# Designing a minibinder against an H(+)-transporting two-sector ATPase

Target, an H(+)-transporting two-sector ATPase (possibly a single domain): MDPNIIGAEHYNVARGVQKILQDCKSLQDIIAILGMDELSEEDKLTVARARKIQRFLSQPFQVAEVFTGHAGKLVPLEETIKGFSKILQGEYDHLPEVAFYMVGPIEEVAAKAETLAKS

Starting binder, 67 residues: NRRKRIIKKLKKAQEALDSGNYDKFEEIMEEFDDPEEIIEAMEELAEGEGEGVSKLLFMISLFLISR

The two are predicted to dock like this:
């Protein structure tokens, strides 16, 4: 897929997500054998960000609801791309992984984290 | 028919993402015969209710880039 077709931001963010997920997968083998404590702080950060990206990929209400017209989380593709970019940049490193699950746009992560802390 | 089969696969792909089963997502995407079939499916979803599936569309684009 050519960046001139999908746009430079989309392409670059997708490549960044691809890389961090691959790096995390490679680190999981090390973690399984030697434990998490053997990772550098940089590698621990990579794992943490990759986990958040994986949670953020979930989207409330499945594809089937698109066909029934029932309301789901509507997130413009541009906002989704910006959300992944912010995670890759570390803007959300301080929030718990669970706050990224089944949210719409990235702005909902902070609100969900606050709600989870009050529960 | 072909359209119904594609939509069923994409529903399963989003379900895999929701459950954190990225190996299953990749398996589902590999079942498509060629990249043009995937691109056609992306265009149809984007024209219809693309905002409801934007994370799936992003992940499909990532898969296509990796090929």
């Amino acid at each position: 897929m050519d960046p001139n077709i999908i746009g430079a931001e989309h392409y670059n963010v997708a490549r960044g997500v691809q890389k961090i997920l691959q790096d995390c997968k490679s680190l999981q083998d090390i973690i399984a054998i030697l434990g998490m404590d053997e990772l550098s702080e940089e590698d621990k950060l990579t794992v943490a960000r990759a986990r958040k990206i994986q949670r953020f990929l979930s989207q409330p209400f499945q594809v089937a609801e698109v066909f029934t017209g029932h309301a789901g989380k509507l997130v413009p593709l541009e906002e989704t791309i910006k959300g992944f970019s912010k995670i890759l940049q570390g803007e959300y490193d301080h929030l718990p992984e669970v706050a990224f699950y089944m949210v719409g746009p990235i702005e909902e992560v902070a609100a969900k984290a606050e709600t989870l802390a009050k529960s | 028919n072909r359209r119904k089969r594609i939509i069923k696969k994409l529903k399963k792909a989003q379900e895999a993402l929701d459950s954190g089963n990225y190996d299953k997502f990749e398996e589902i995407m590999e079942e498509f015969d060629d990249p043009e079939e995937i691109i056609e499916a992306m265009e149809e979803l984007a024209e219809g209710e693309g905002e409801g599936v934007s994370k799936l569309l992003f992940m499909i684009s990532l898969f296509l880039i990796s090929r």

The site combined a largely hydrophobic patch on the target's helices (Val13, Ala14, Val17, Ile81, Phe84) with loops around target Gln59, Val75 and Gly104. The binder's fourth helix made most of the contacts, helped by the first.

All structures and outcomes here were computed, and none was measured. Each round was compared with the parent, the best design up to then.

## Round 1: Met42 to Glu, Glu49 to Asn, Lys55 to Leu

These binder substitutions were computed to be strongly unfavorable, and no reliable complex emerged. Lys55 had hydrogen-bonded to the target backbone at Phe56, Ser58, Val103 and Gly104, which a leucine side chain cannot do. That was a plausible cause, although Met42 and Glu49 had also touched the target.

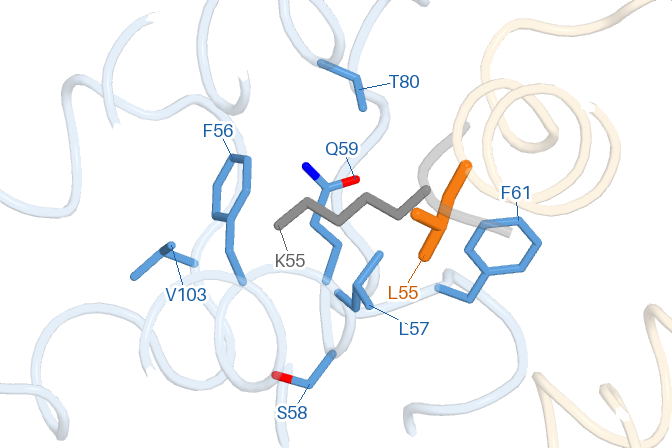
Lys55 to Leu near target Phe56, Ser58 and Val103, with the old side chain gray, the new one orange and target residues blue. Each close-up shows one of several predicted models, with close polar atoms joined by dashes; the text goes by what most predictions agree on, which may be fewer bonds.

## Round 2: Glu49 to Gln, Leu62 to Val

The modelled interface improved, and both substitutions were kept. Gln49 left target Val66 for Leu74 and a backbone hydrogen bond with Val75, contacts that binder Glu51 gave up. The shorter Val62 exchanged target Val17 for Ala14 while staying against Gln18. Either could have been responsible.

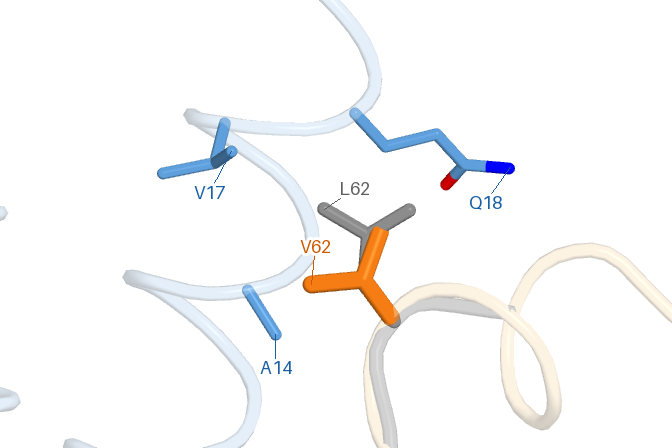
Leu62 to Val beside target Ala14, Val17 and Gln18.

## Round 3: Ile7 to Tyr, Tyr22 to Trp, Lys55 to Ser

The modelled interaction got weaker. Trp22 reached target Leu21, Gln54 and Leu57, but Tyr7 lost target Phe67. Ser55 bonded to the backbone of target Leu57 alone, probably being too short to reach lysine's partners.

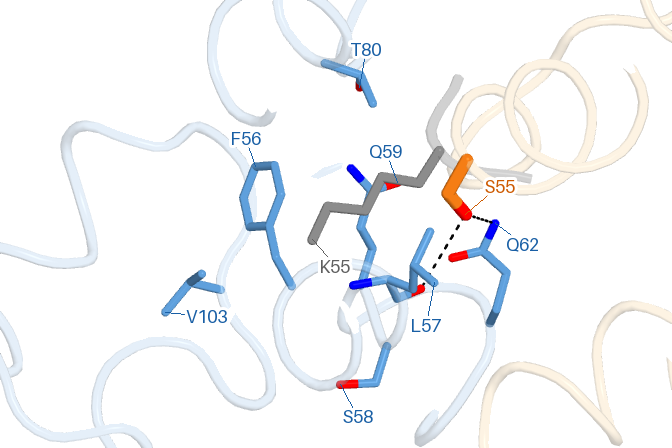
Lys55 to Ser among target Phe56, Leu57, Ser58 and Val103.

## Round 4: Tyr22 to Arg, Leu45 to Lys, Leu56 to Phe

This set was computed to be unfavorable, with no dependable placement of the binder. In the parent, Tyr22 had no lasting target contact, and Leu45 and Leu56 only grazed target Phe67 and Val63, so the contacts did not explain the result.

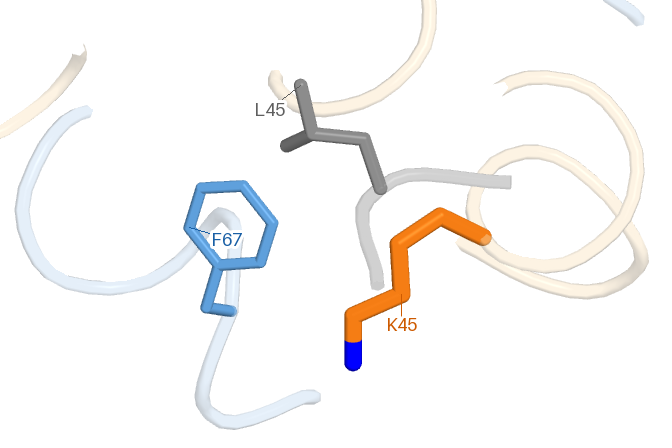
Leu45 to Lys near target Phe67.

## Round 5: Lys4 to Arg, Ile65 to Val

The modelled interface was essentially unchanged, and the parent stayed. Binder position 4 remained off the interface. Val65 kept target Met1, Tyr11 and Arg15 and added Ala14, suggesting that either branched hydrophobic residue fitted.

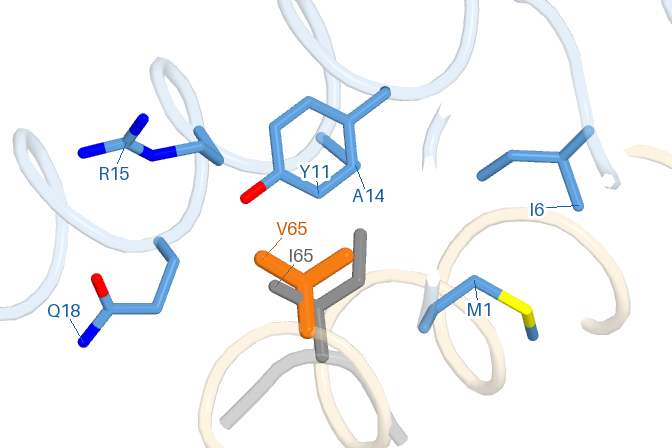
Ile65 to Val beside target Met1, Tyr11, Ala14 and Arg15.

## Round 6: Lys55 to Pro, Ser61 to Arg

The modelled interface deteriorated sharply, leaving no trustworthy binding mode. Proline removed lysine's hydrogen-bonding side chain and may have distorted the fourth helix. Arginine may also have been too large where Ser61 had bonded to target His10.

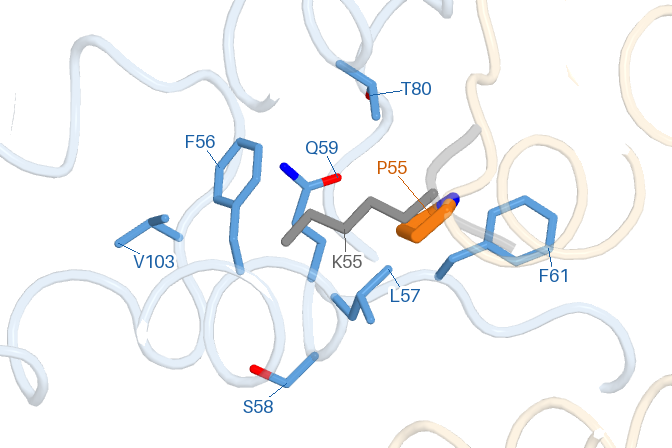
Lys55 to Pro near target Phe56, Ser58 and Val103.

## Round 7: Tyr22 to Asp, Glu51 to Arg

The computed outcome was neutral, so neither was kept. Asp22 gained a hydrogen bond to target Gln54. Arg51 removed a like-charge approach to target Glu108 and made a backbone bond with Val75, but lost packing against Val75, Gly104 and Pro105. Gains and losses may have cancelled.

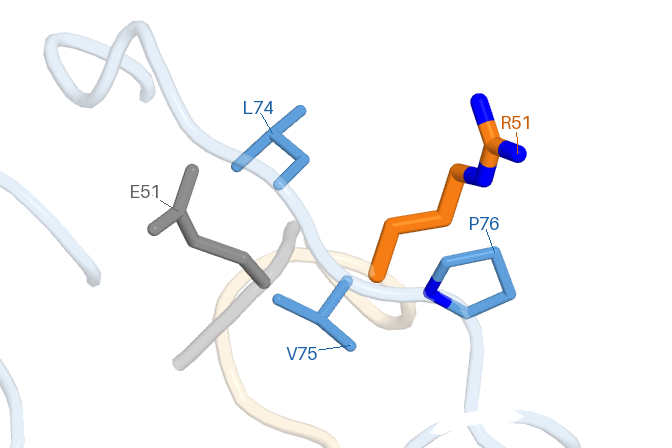
Glu51 to Arg by target Leu74, Val75 and Pro76, with the old binder overlaid on the new pose.

## Round 8: Asp18 to Asn, Tyr22 to Phe, Gln49 to Ala

The modelled interaction got stronger, and this design became the parent. Asn18 kept its bond to the target's Gln59 backbone, adding contact with Met102 and a backbone bond to Tyr101. Phe22 settled against target Gln54 and Leu57. Ala49 touched target Val66, while binder Glu51 regained target Leu74 and the Val75 backbone bond. Much of this restored starting contacts, and no single substitution could be credited.

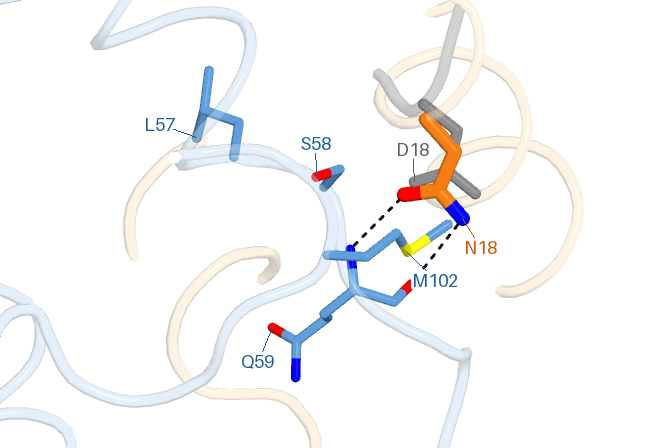
Asp18 to Asn beside target Ser58, Gln59 and Met102.

## Round 9: Asn18 to Gly, Gly48 to Trp, Lys55 to Phe

These were computed to be highly unfavorable. The binder shifted, Gly18 lost asparagine's hydrogen bonds, and Trp48 found no stable partner. Phe55 reached target Val75, Thr80 and Phe84, but that packing apparently could not offset the lost polar contacts.

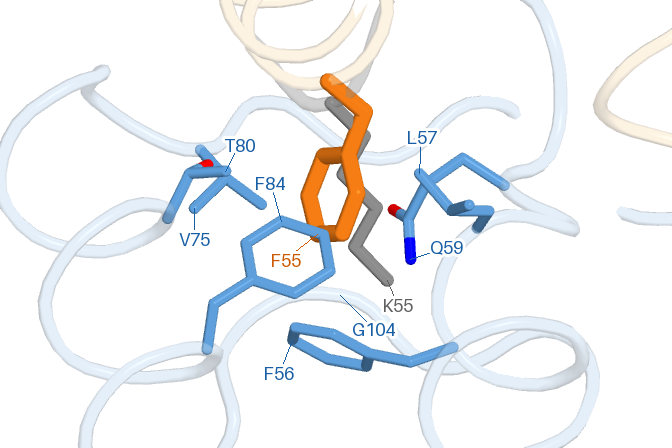
Lys55 to Phe among target Phe56, Val75, Thr80 and Phe84.

## Round 10: Arg3 to His, Asp23 to Ser, Phe58 to Asp

The modelled interaction got much weaker, and the binder could not be placed reliably. Phe58 had nestled among target His10, Val13, Ala14, Val17, Ile81 and Phe84. Burying a carboxylate there was probably the main cost, since Arg3 and Asp23 had made only peripheral contacts.

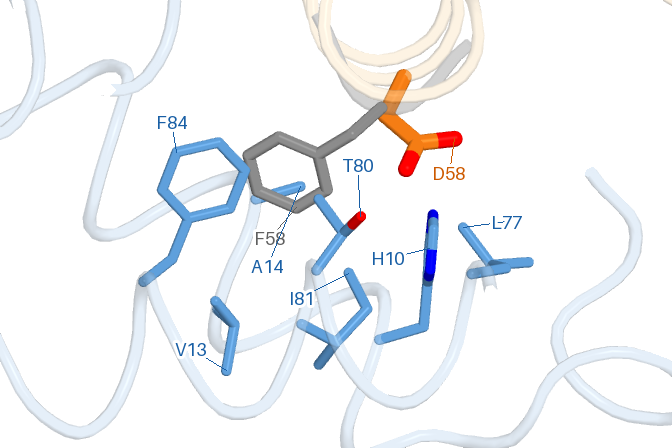
Phe58 to Asp among target His10, Val13, Ala14, Ile81 and Phe84.

## Round 11: Asn18 to Asp, Val53 to Ile, Leu64 to Ile

Here the modelled interface deteriorated. Asp18 kept both hydrogen bonds but lost contact with target Ser58. Ile53 reached target Val66, and Ile64 stayed against target Met1. With round 8, this hinted that a neutral amide suited binder position 18, though the small contact changes settled nothing.

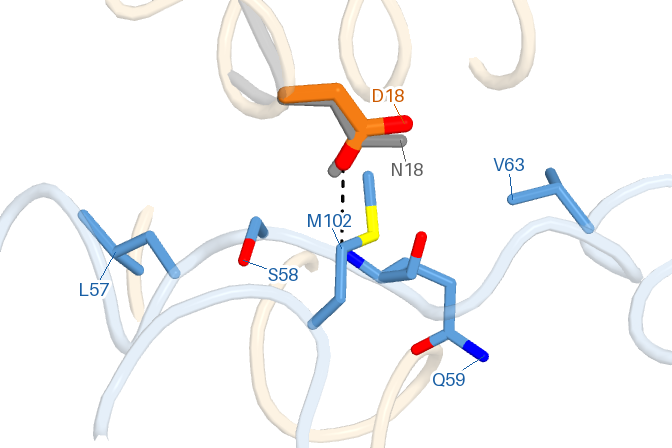
Asn18 to Asp beside target Ser58, Gln59 and Met102.

## Round 12: Leu10 to Glu, Lys11 to Leu, Asn18 to Leu

The combination was computed to be very unfavorable. Leu18 touched target Phe61 but lost the bonds to Gln59 and Tyr101. Leu11 left target Phe61, and Glu10 made no lasting contact. Binder Ile7 and Gln14 also lost contacts, suggesting that the first helix had loosened.

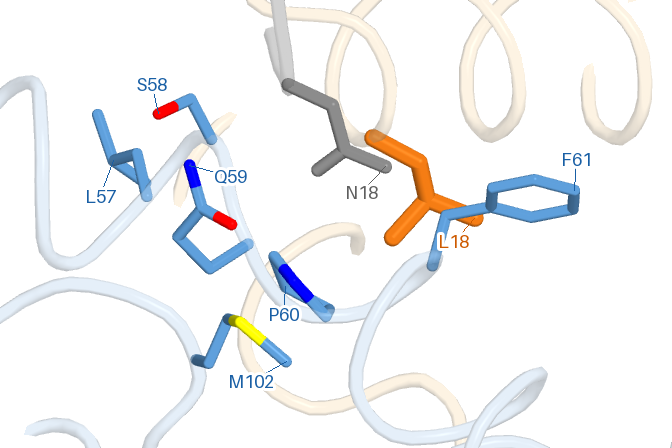
Asn18 to Leu near target Gln59, Phe61 and Met102.

## Round 13: Lys55 to Tyr, Leu64 to Gln

The modelled interaction weakened greatly. Tyr55 reached target Val75, Thr80 and Phe84, but of lysine's hydrogen bonds it kept only the one to target Gly104. Gln64 merely brushed target Met1. As in round 9, a ring seemed a poor replacement for lysine, even with a new salt bridge from binder Glu26 to target Lys25.

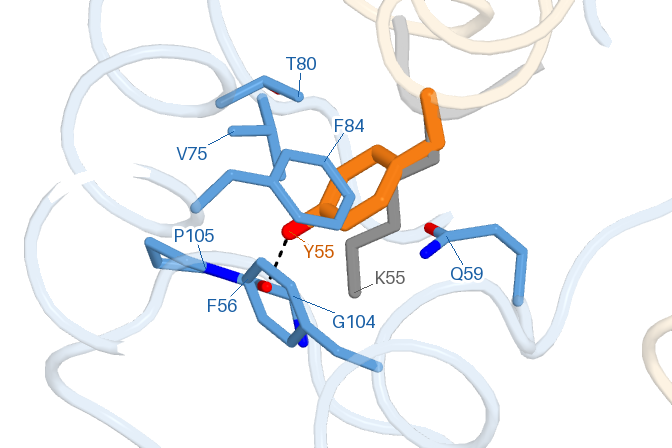
Lys55 to Tyr among target Phe56, Val75, Phe84 and Gly104.

## Round 14: Gly48 to Glu, Ser66 to Asn

This pair was computed to be favorable and was carried forward. Glu48 had no persistent target contact and Asn66 only skimmed the surface, so the effect may have been indirect. Binder Val62 and Ile65 gained contacts with target Gln18, though others elsewhere were lost. Replacing glycine may also have steadied the third helix.

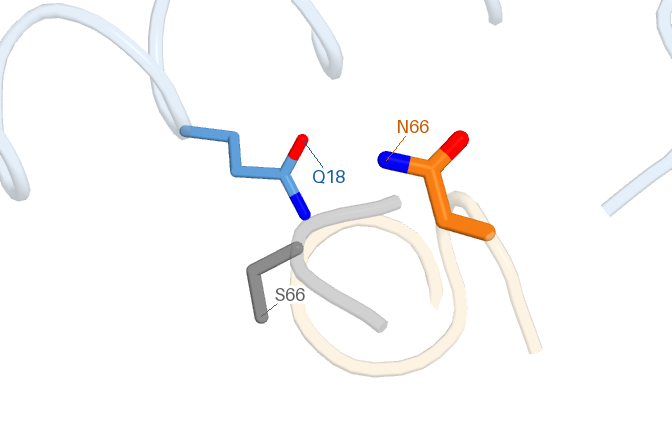
Ser66 to Asn near target Gln18, with the old binder overlaid on the new pose.

## Round 15: Gln14 to His, Glu47 to Lys

The modelled interface improved, giving a new parent. His14 stayed against target Phe61 and bonded to the backbone of Gln59 instead of Leu57. Binder Phe58 added contact with target Thr80. Lys47 lay off the interface, making histidine the likelier contributor, although it was not tested alone.

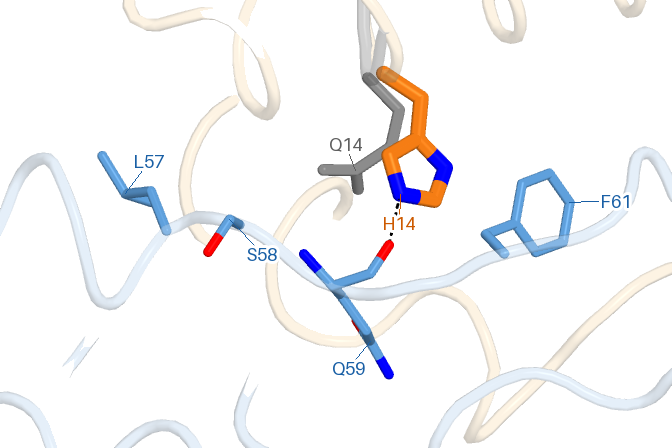
Gln14 to His beside target Leu57, Gln59 and Phe61.

## Round 16: Lys11 to Phe, Glu51 to Met, Val62 to Asn

The modelled interface deteriorated severely, and no credible complex formed. Asn62 put a polar group where valine had met target Ala14, Val17 and Gln18, a likely penalty. Glu51 had lain along target Leu74, Val75 and Pro76, so its replacement may have contributed. Lys11 had lacked a stable contact.

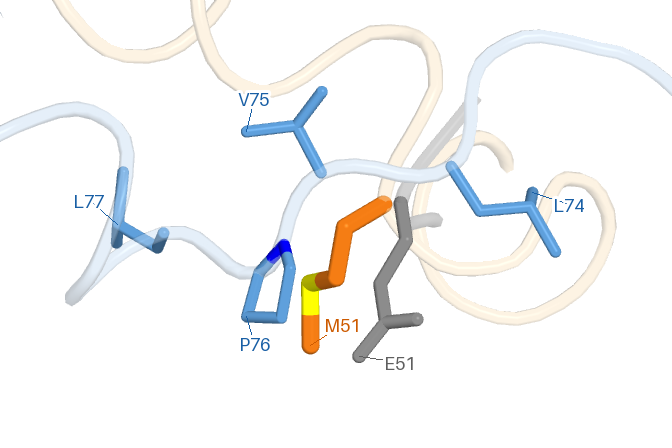
Glu51 to Met near target Leu74, Val75 and Pro76.

## Round 17: Lys4 to Arg, Ser54 to Asp

These were computed to be strongly unfavorable. Arg4 again stayed off the interface, as in the neutral round 5, pointing to Asp54. It still bonded to target Gln59 and Thr80 but lost serine's bond to the Val75 backbone, and binder Glu51 lost its backbone bonds too. A larger, charged group probably fitted poorly here.

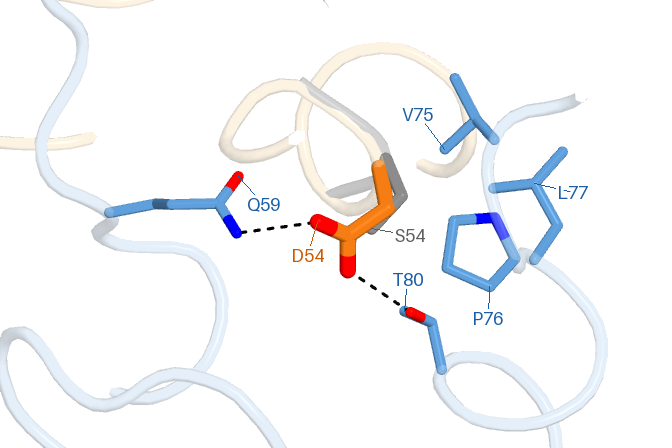
Ser54 to Asp among target Gln59, Val75, Leu77 and Thr80.

## What this target wants from a binder

The best design came from round 15: NRRKRIIKKLKKAHEALNSGNFDKFEEIMEEFDDPEEIIEAMEELAKEAGEGVSKLLFMISVFLINR

It carried Gln14 to His, Asp18 to Asn, Tyr22 to Phe, Glu47 to Lys, Gly48 to Glu, Glu49 to Ala, Leu62 to Val and Ser66 to Asn. Its modelled interaction was much stronger than the starting design's, and the interface was predicted with confidence.

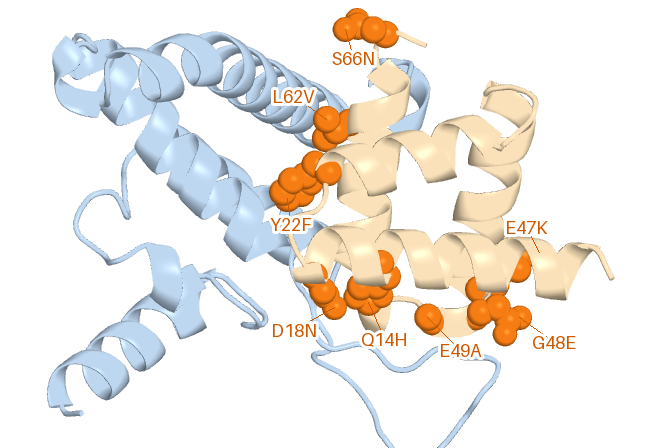
The final complex, with the target pale blue, the binder pale orange and side chains that differ from the start as orange spheres.

Most substitutions came in groups, so individual preferences are inferences. On the fourth helix, the predictions favor Lys55 donating hydrogen bonds to the target's loop backbone, a small hydroxyl at 54, and Phe58 filling the hydrophobic patch. They also favor branched hydrophobic residues at 62 and 65, with Glu51 and Ser61 retained. On the first helix, they favor His14 and Asn18 bonding to the backbone of target Gln59, supported by Phe22 from the second helix against target Leu57.

The predictions argue against replacing Lys55, putting aspartate at binder positions 54 or 58, placing a polar residue at 62, or removing the polar side chain at 18. Extra hydrophobic contact did not rescue designs that gave up hydrogen bonds to the target's backbone.